User: The target is a heavy metal transporter from a Clostridiales bacterium, possibly just one domain of it: MKKKFILEGLGCANCASKMEKAISKLPGVNEASINFMFKKLVIDADDDKMPSVIEEAEKIVRRIEPDTRMVPAI

The starting binder is an antibody Fv: VH: EVQLVESGGGLVQPGGSLRLSCAASGFSISSAEIHWVRQAPGKGLEWVGAIDEDVYKTNYADSVKGRFTISADTSKNTAYLQMNSLRAEDTAVYYCARTSYRTQHNFLEYWGQGTLVTVSS VL: DIQMTQSPSSLSASVGDRVTITCRASQVIRHSLAWYQQKPGKAPKLLIYAADKLESGVPSRFSGSGSGTDFTLTISSLQPEDFATYYCQQYFTSPWTFGQGTKVEIK

Backbone model:
């Protein structure tokens, strides 16, 4: 399934690239991408893995840019 | 077939306003990024701004912030560029373009043919 | 802002020549680079995306290379229909920026 998030406070394009790479490597993730212009994260992951993927992605985002928040998009 | 058609260009005085339309067909703008790019006569390409209706967000070049507003009407499948406080340096052909979904890369794959805006006394 | 600098600004070449256009970003943009072709009176046309990926329907004589800050568009054997202006463009960060363009004229 695909899930979309807003990365509120994302201010560093290199940080976004690091987040994207790290999230893409999480178990169960098929693809992850960050649109820096709109601060949009899209995660495509296995349905049964998505809850753990979201939890780990939030940790990655906070680790790389502590002032950034991963908020569900509509 | 994906198509984008700009309209609404014309001659306007400095300080005036003009609204450009970008009519889309072959896809829904409700799930797309629409970008505006302009080209002054004999000059290169300049990015103006964009709208992503999927997340209800806009972004603008500094040269147009506060003067230009990008919006969309999903029921008409049309994006708009509202241009206020126009200046001579805003004279250009204005293109609208859509990004590709193919690789989650945000490059401009589809372009309209452009509409000319001339700002002159 | 990331500035994109193209070289050369213009060139003249003969049909069959190998043509190389370079594009340098003022900051690292990884692979987030596109090349466009624009003919007089027409909208730009996408040639290359992701630095080195050929858009569907674009002739194989066009190729792109590079990553980071230094990028190259190559036309392996120039054809008469390749007379145009070429632009590089970064889509790594806002604002998106274009190179100043390279005009290719056929001798």
């Amino acid at each position: 399934m695909k899930k979309k998030f807003i990365l509120e406070g994302l201010g560093c394009a290199n940080c976004a690239s690091k987040m994207e790479k790290a999230i893409s490597k999480l178990p169960g993730v098929n693809e992850a991408s960050i649109n820096f212009m709109f601060k949009k994260l899209v995660i495509d992951a296995d349905d049964d893995k998505m809850p753990s993927v979201i939890e780990e992605a939030e940790k990655i985002v906070r680790r790389i840019e502590p002032d950034t928040r991963m908020v569900p998009a509509i | 077939e994906v198509q984008l058609v700009e309209s609404g260009g014309g001659l306007v005085q400095p300080g005036g306003s003009l609204r450009l339309s970008c009519a889309a067909s072959g896809f829904s703008i409700s799930s797309a990024e629409i970008h505006w790019v302009r080209q002054a006569p004999g000059k290169g390409l300049e990015w103006v701004g964009a709208i992503d209706e999927d997340v209800y967000k806009t972004n603008y070049a500094d040269s147009v912030k506060g003067r230009f507003t990008i919006s969309a009407d999903t029921s008409k499948n049309t994006a708009y560029l509202q241009m206020n406080s126009l200046r001579a340096e805003d004279t250009a052909v204005y293109y609208c373009a859509r990004t590709s979904y193919r690789t989650q890369h945000n490059f401009l794959e589809y372009w309209g043919q452009g509409t000319l805006v001339t700002v002159s006394s | 802002d990331i500035q994109m600098t193209q070289s050369p600004s213009s060139l003249s070449a003969s049909v069959g020549d190998r043509v190389t256009i370079t594009c340098r970003a003022s900051q690292v943009i990884r692979h987030s680079l596109a090349w466009y072709q624009q003919k007089p009176g027409k909208a730009p046309k996408l040639l290359i995306y992701a630095a080195d990926k050929l858009e569907s329907g674009v002739p194989s004589r066009f190729s792109g290379s590079g990553s980071g800050t230094d990028f190259t568009l190559t036309i392996s054997s120039l054809q008469p229909e390749d007379f145009a202006t070429y632009y590089c463009q970064q889509y790594f960060t806002s604002p998106w920026t274009f190179g100043q363009g390279t005009k290719v004229e056929i001798k």

Where does it sit?

Model: It covers a loop bearing Phe36, Met37 and Phe38, nearby strand residues including Lys4, Asn35 and Lys40, and a helix at Ala13 and Ser17. All structures and outcomes here are computed predictions, untested by experiment. Numbering runs sequentially along each chain. Binder residues are marked VH or VL, and unmarked residues are the target's.

User: The first trial is VH N106Y, in CDR-H3, where the asparagine only grazes Asn35. What happens?

Model: It ranks better and becomes the baseline. The tyrosine hydrogen-bonds to Ser33 and lies against Ile34 and Asn35, while VH Thr103 reaches Glu31 and VH Gln104 reaches Glu20. The larger side chain probably bridges a gap to the strand.

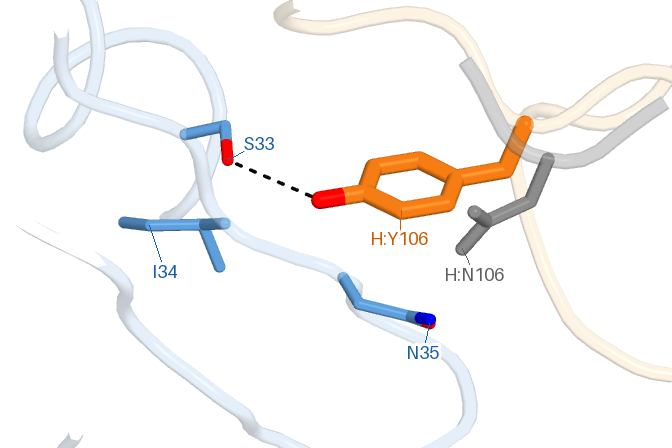
VH N106Y beside Ser33, Ile34 and Asn35, with the old side chain gray, the new one orange and target residues blue. In every panel, a dashed line is a polar contact in that particular model; a bond that most other predictions lack is treated as absent in the text.

User: What about VH A50L/N59H in CDR-H2? The alanine rests against Phe38 and the asparagine against Met37.

Model: The pair ranks far worse, and the model cannot place the binder with confidence. Extra bulk may crowd the target's loop, though either replacement could be responsible.

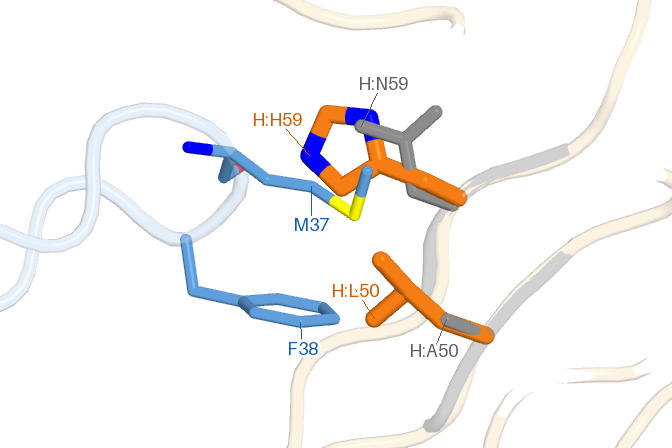
VH A50L/N59H laid onto the earlier design's pose, with Met37 and Phe38.

User: And VH Y106H, replacing the tyrosine that meets Ser33, Ile34 and Asn35?

Model: The modelled interaction is essentially unchanged, so the tyrosine stays. Histidine contacts only Asn35. This suggests that a ring against Asn35 supplies much of the benefit, and that the hydrogen bond to Ser33 is dispensable.

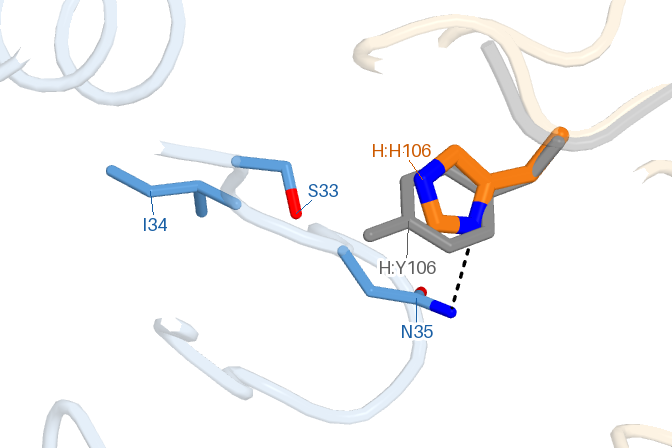
VH Y106H with Ser33, Ile34 and Asn35.

User: VH His35, in CDR-H1, touches Met37. What does H35A do?

Model: It is predicted to diminish binding sharply, and no reliable pose emerges. Removing the ring may leave a hollow beside Met37 or loosen the antibody's own packing, since this position usually lies near the junction of VH and VL.

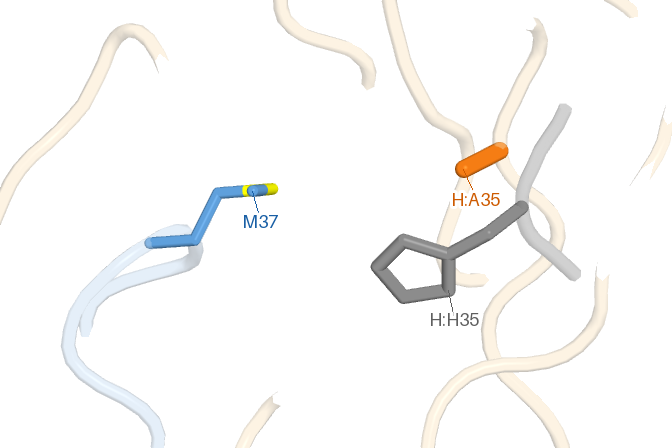
VH H35A beside Met37.

User: Next is VH D54W. This CDR-H2 aspartate forms salt bridges with Lys4 and Lys40.

Model: That ranks worse. Tryptophan still lies against Lys4 but cannot pair with either charge, the likely cost. VH Glu33 picks up a salt bridge to Lys40, and VH Tyr101 replaces VH Thr103 at Glu31, but these shifts apparently fall short of compensating.

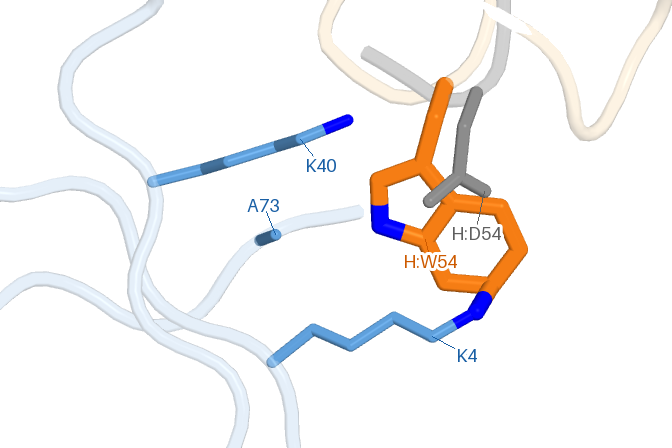
VH D54W with Lys4, Lys40 and Ala73.

User: Back at the histidine touching Met37, how does VH H35D fare?

Model: By the model, it is much less likely to bind, and its placement is uncertain. Like alanine, aspartate lacks the ring's bulk, and it may also bury a charge beside a nonpolar methionine.

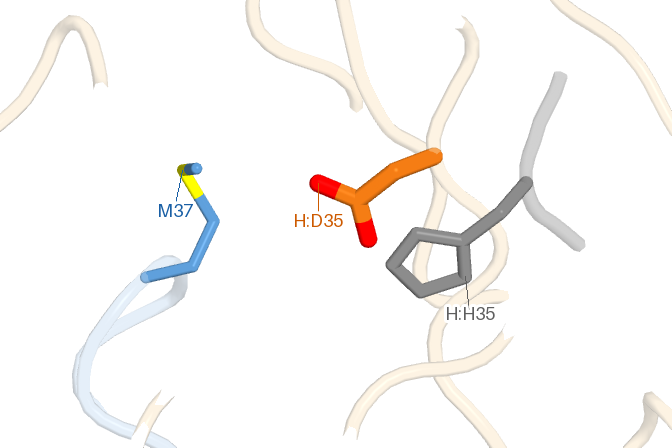
VH H35D beside Met37.

User: Suppose the alanine against Phe38 and the asparagine against Met37 are changed with VH A50I/N59V.

Model: The design ranks far worse, without a trustworthy pose. Both pairs tried here enlarge VH Ala50 and remove VH Asn59, so crowding and the loss of a polar amide remain equally plausible explanations.

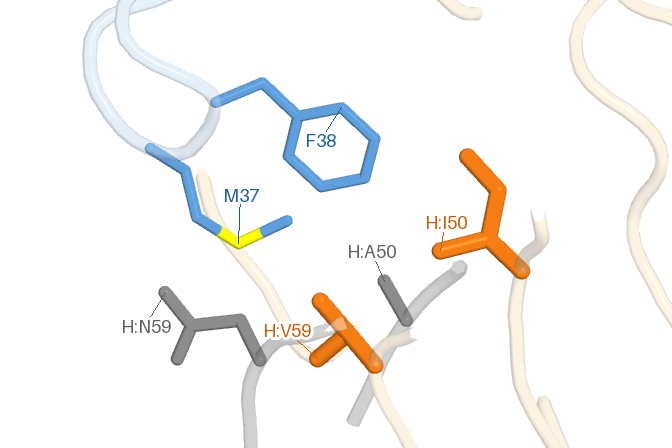
VH A50I/N59V with Met37 and Phe38.

User: What about VH D52R/Y106W? The CDR-H2 aspartate contacts Phe38 and pairs with Lys40, and the tyrosine lies along Ser33 to Asn35.

Model: Together they are predicted to diminish binding greatly, leaving no dependable pose. Arginine would bring a positive charge toward Lys40, which makes it the natural suspect, but this trial cannot separate the replacements.

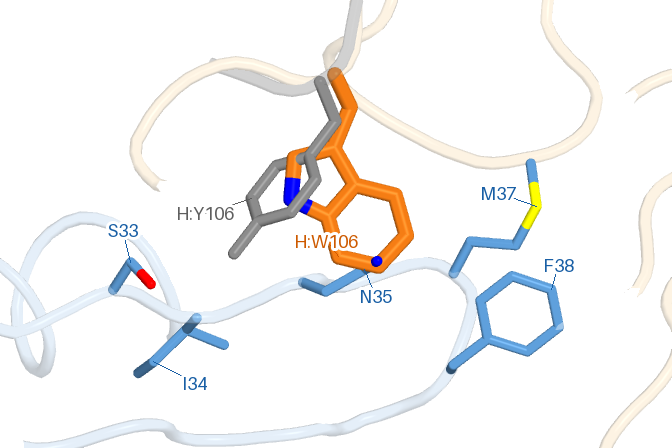
VH Y106W, in the variant laid onto the earlier design's pose, with Ser33, Ile34, Asn35, Met37 and Phe38.

User: Now VH V55I/Y106W. The CDR-H2 valine touches Ile6 and Lys40, and the tyrosine again starts along Ser33 to Asn35.

Model: The modelled interaction gets much stronger, and both replacements enter the baseline. Tryptophan spreads across Ser33, Ile34 and Asn35, while isoleucine touches Lys40 but not Ile6. VH Tyr101 takes over the hydrogen bond to Glu31 from VH Thr103 and also meets Ser33, and VH His35 loses contact with Met37.

The broader ring may seat CDR-H3 better on the strand, although neither replacement can take sole credit. Tryptophan evidently can fit here, which strengthens the suspicion of arginine in the previous trial.

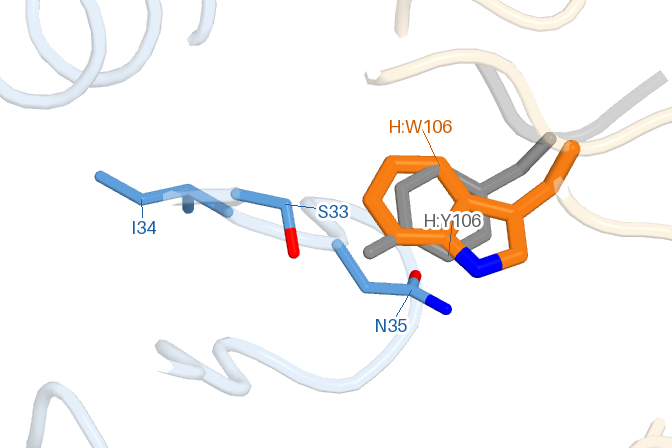
VH Y106W against Ser33, Ile34 and Asn35.

User: VH Tyr101, in CDR-H3, now hydrogen-bonds to Glu31 and leans on it and Ser33. How does Y101T compare?

Model: It ranks far worse. Threonine makes no lasting contact with the target, though VH Ile55 gains Ile6 and Phe38. It keeps a hydroxyl, but is probably too short to deliver it to Glu31 or cover the strand.

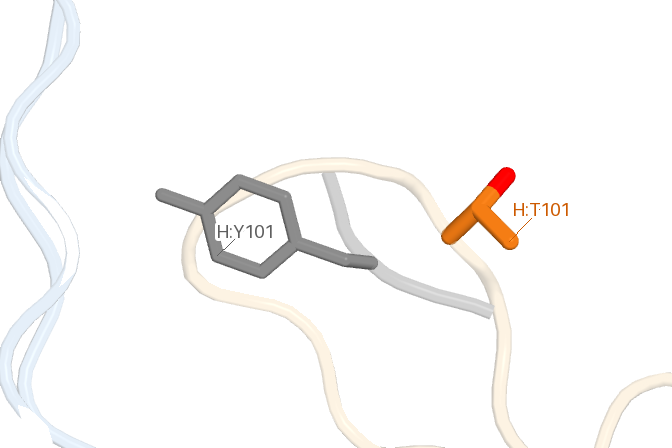
VH Y101T, shown with the old binder laid onto the new pose and no target residue near enough to draw.

User: VH Gln104, in the same loop, contacts Glu20 and Ser33 and hydrogen-bonds to Ser24 and the backbone of Ala32. What does Q104E do?

Model: The modelled interaction gets much weaker. Glutamate finds a hydrogen bond to Ser17 and a salt bridge with Lys21, but sits near the like charge of Glu20. The original hydrogen bonds disappear, as does the one from VH Tyr101 to Glu31. Repulsion and the loss of the amide's donor group probably outweigh the new contacts.

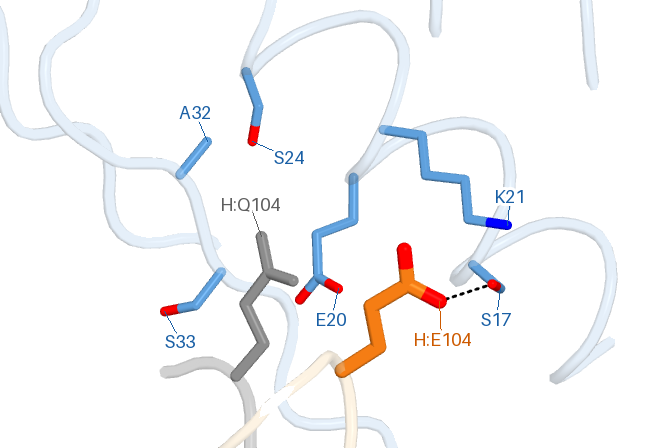
VH Q104E among Ser17, Glu20, Lys21, Ser24, Ala32 and Ser33.

User: And VH I51F/N59Q in CDR-H2? The isoleucine just brushes Phe38, while the asparagine touches Met37 and hydrogen-bonds to its backbone.

Model: This variant is far less likely to bind, by the model. Phenylalanine still only brushes Phe38. Glutamine contacts Met37 and Phe38 but misses the backbone hydrogen bond, and CDR-H3 loses its bonds to Glu31 and Ser24. Either the longer amide or the bulkier ring could be shifting the fit.

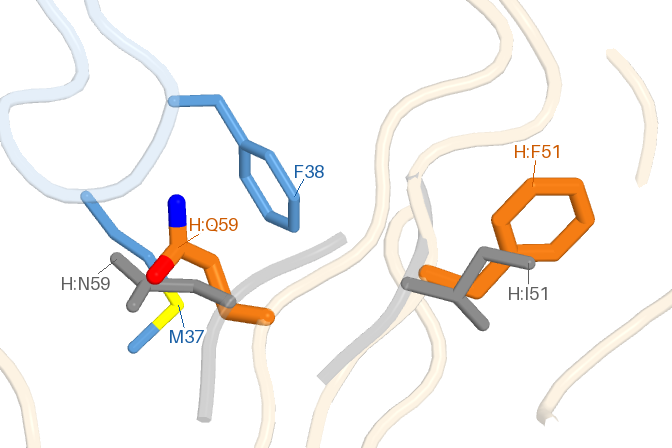
VH I51F/N59Q with Met37 and Phe38.

User: VH Thr58, also in CDR-H2, has only a glancing contact with Phe38. What comes of T58I?

Model: It ranks worse. Isoleucine is just as marginal to Phe38, and VH Ile55 gains a contact with Ile6. These contacts do not explain the decline.

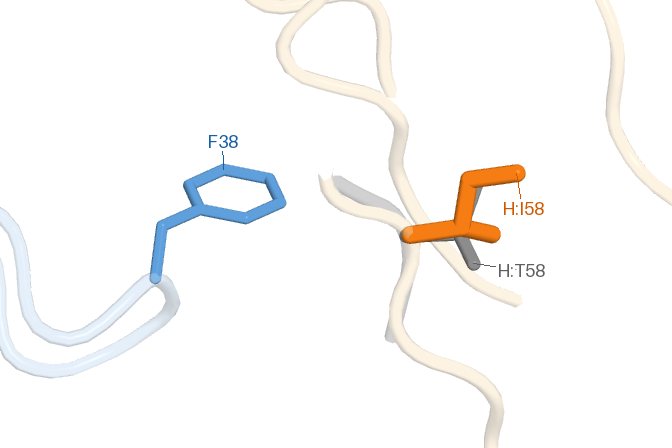
VH T58I near Phe38.

User: VH Glu33, in CDR-H1, hydrogen-bonds to Asn35 and rests on Phe38. What about E33D?

Model: It is predicted to diminish binding substantially. Aspartate keeps both interactions and VH His35 regains Met37, yet VH Tyr101 loses Glu31 and Ser33. Perhaps reaching Asn35 with a shorter side chain shifts the binder enough to unseat that tyrosine.

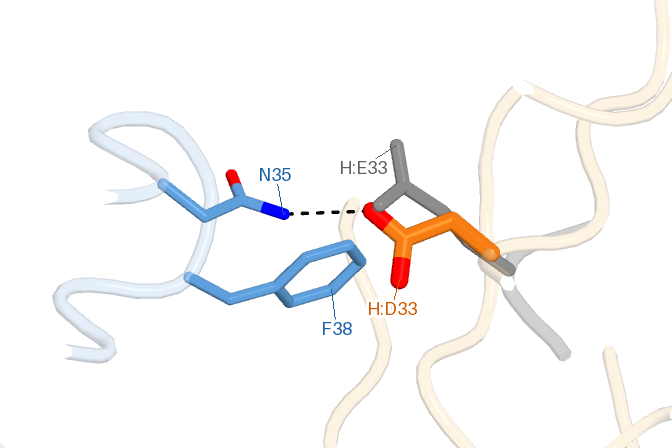
VH E33D with Asn35 and Phe38.

User: In CDR-L1, VL Arg30 hydrogen-bonds to Asn14 and lies against Ser17. How does R30V turn out?

Model: The modelled interaction weakens greatly. Valine scarcely reaches either residue, and across the interface VH Asp54 loses its salt bridge to Lys40. The long, polar arginine likely anchors the helix side of the site and steadies the whole pose.

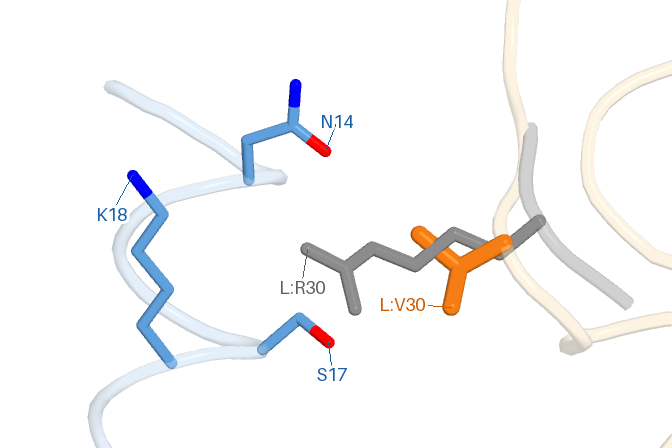
VL R30V with Asn14, Ser17 and Lys18.

User: Consider VH D52L/W106H. The aspartate meets Phe38 and Lys40, and the tryptophan covers Ser33 to Asn35.

Model: That combination ranks far worse. Leucine keeps Phe38 but gives up the Lys40 salt bridge, and histidine touches only Asn35. Both losses may matter. Histidine matched tyrosine earlier, and both replacements of VH Asp52 remove its negative charge, so the aspartate is a reasonable suspect, though it is never changed alone.

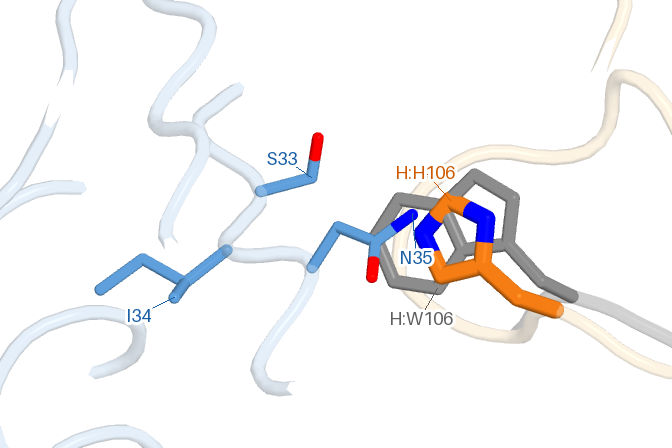
VH W106H with Ser33, Ile34 and Asn35.

User: What about VH Q104N/W106L? The glutamine bonds to Ser24 and the Ala32 backbone, and the tryptophan lies along Ser33 to Asn35.

Model: By the model, binding becomes much less likely. Asparagine only skims Glu20, Glu31 and Ala32, and leucine retains just Asn35. Both smaller side chains seem to leave CDR-H3 short of the target, and their shares of the loss are unknown.

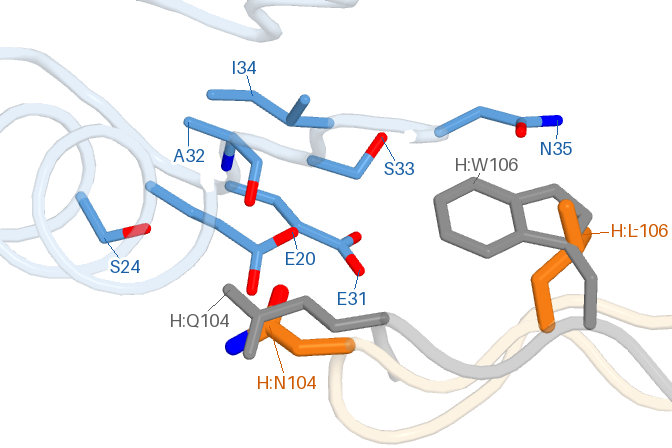
VH Q104N/W106L with Glu20, Ser24 and the stretch from Glu31 to Asn35.

User: And VH E33A/Y101D? The glutamate contacts Asn35 and Phe38, and the tyrosine Glu31 and Ser33.

Model: It ranks far worse. Alanine loses the Asn35 hydrogen bond and hardly touches Phe38, while aspartate has no stable target contact. Lost reach fits the earlier results at both positions, and Glu31 may also repel the aspartate.

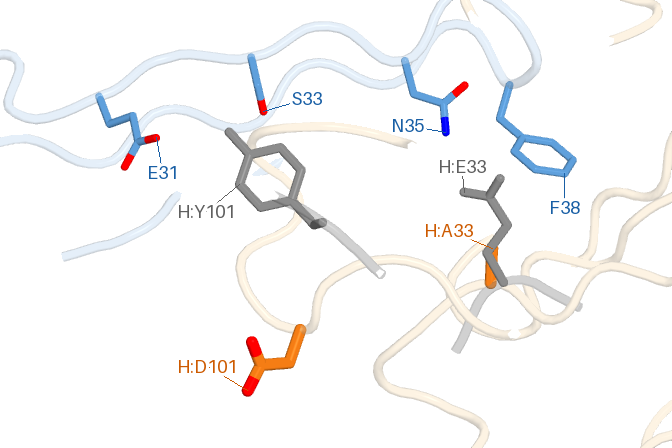
VH E33A/Y101D with Glu31, Ser33, Asn35 and Phe38.

User: Which design comes out best overall?

Model: The one from the ninth trial, which differs from the start by VH V55I/N106W. It ranks far better than the starting design, and its interface is predicted with confidence.

Its sequence is: VH: EVQLVESGGGLVQPGGSLRLSCAASGFSISSAEIHWVRQAPGKGLEWVGAIDEDIYKTNYADSVKGRFTISADTSKNTAYLQMNSLRAEDTAVYYCARTSYRTQHWFLEYWGQGTLVTVSS VL: DIQMTQSPSSLSASVGDRVTITCRASQVIRHSLAWYQQKPGKAPKLLIYAADKLESGVPSRFSGSGSGTDFTLTISSLQPEDFATYYCQQYFTSPWTFGQGTKVEIK

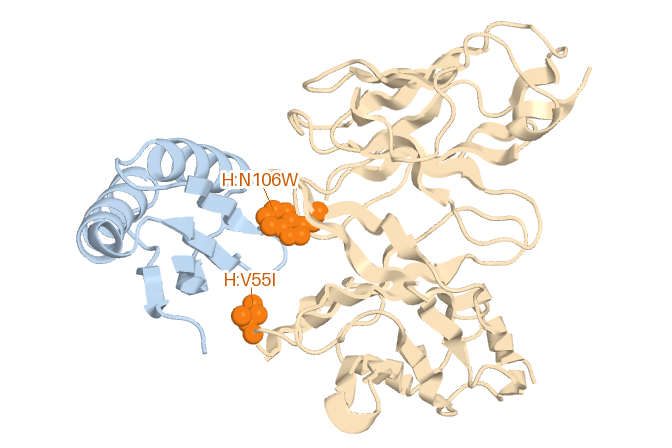
The final complex, with the target pale blue, the binder pale orange and side chains that differ from the start as orange spheres.

User: So what does this target want from a binder?

Model: Along the strand from Glu31 to Asn35, the predictions favor side chains with reach: tyrosine at VH 101, a ring at VH 106 and glutamate at VH 33. The best design pairs tryptophan at VH 106 with isoleucine at VH 55. On the helix side, they favor neutral glutamine at VH 104 and arginine at VL 30, both long hydrogen-bond donors.

Lys4 and Lys40 appear to want acidic partners, at VH 54 and probably VH 52. Around Met37 and Phe38, the predictions favor keeping VH His35, Ala50 and Asn59, although the last two are changed only in combinations. VH Trp47 and VL Trp96 also contact Met37 but go untested.

The predictions argue against shortening the side chains that reach the strand and helix, placing a negative charge beside Glu20, removing the acids facing the lysines, or adding bulk around Met37 and Phe38.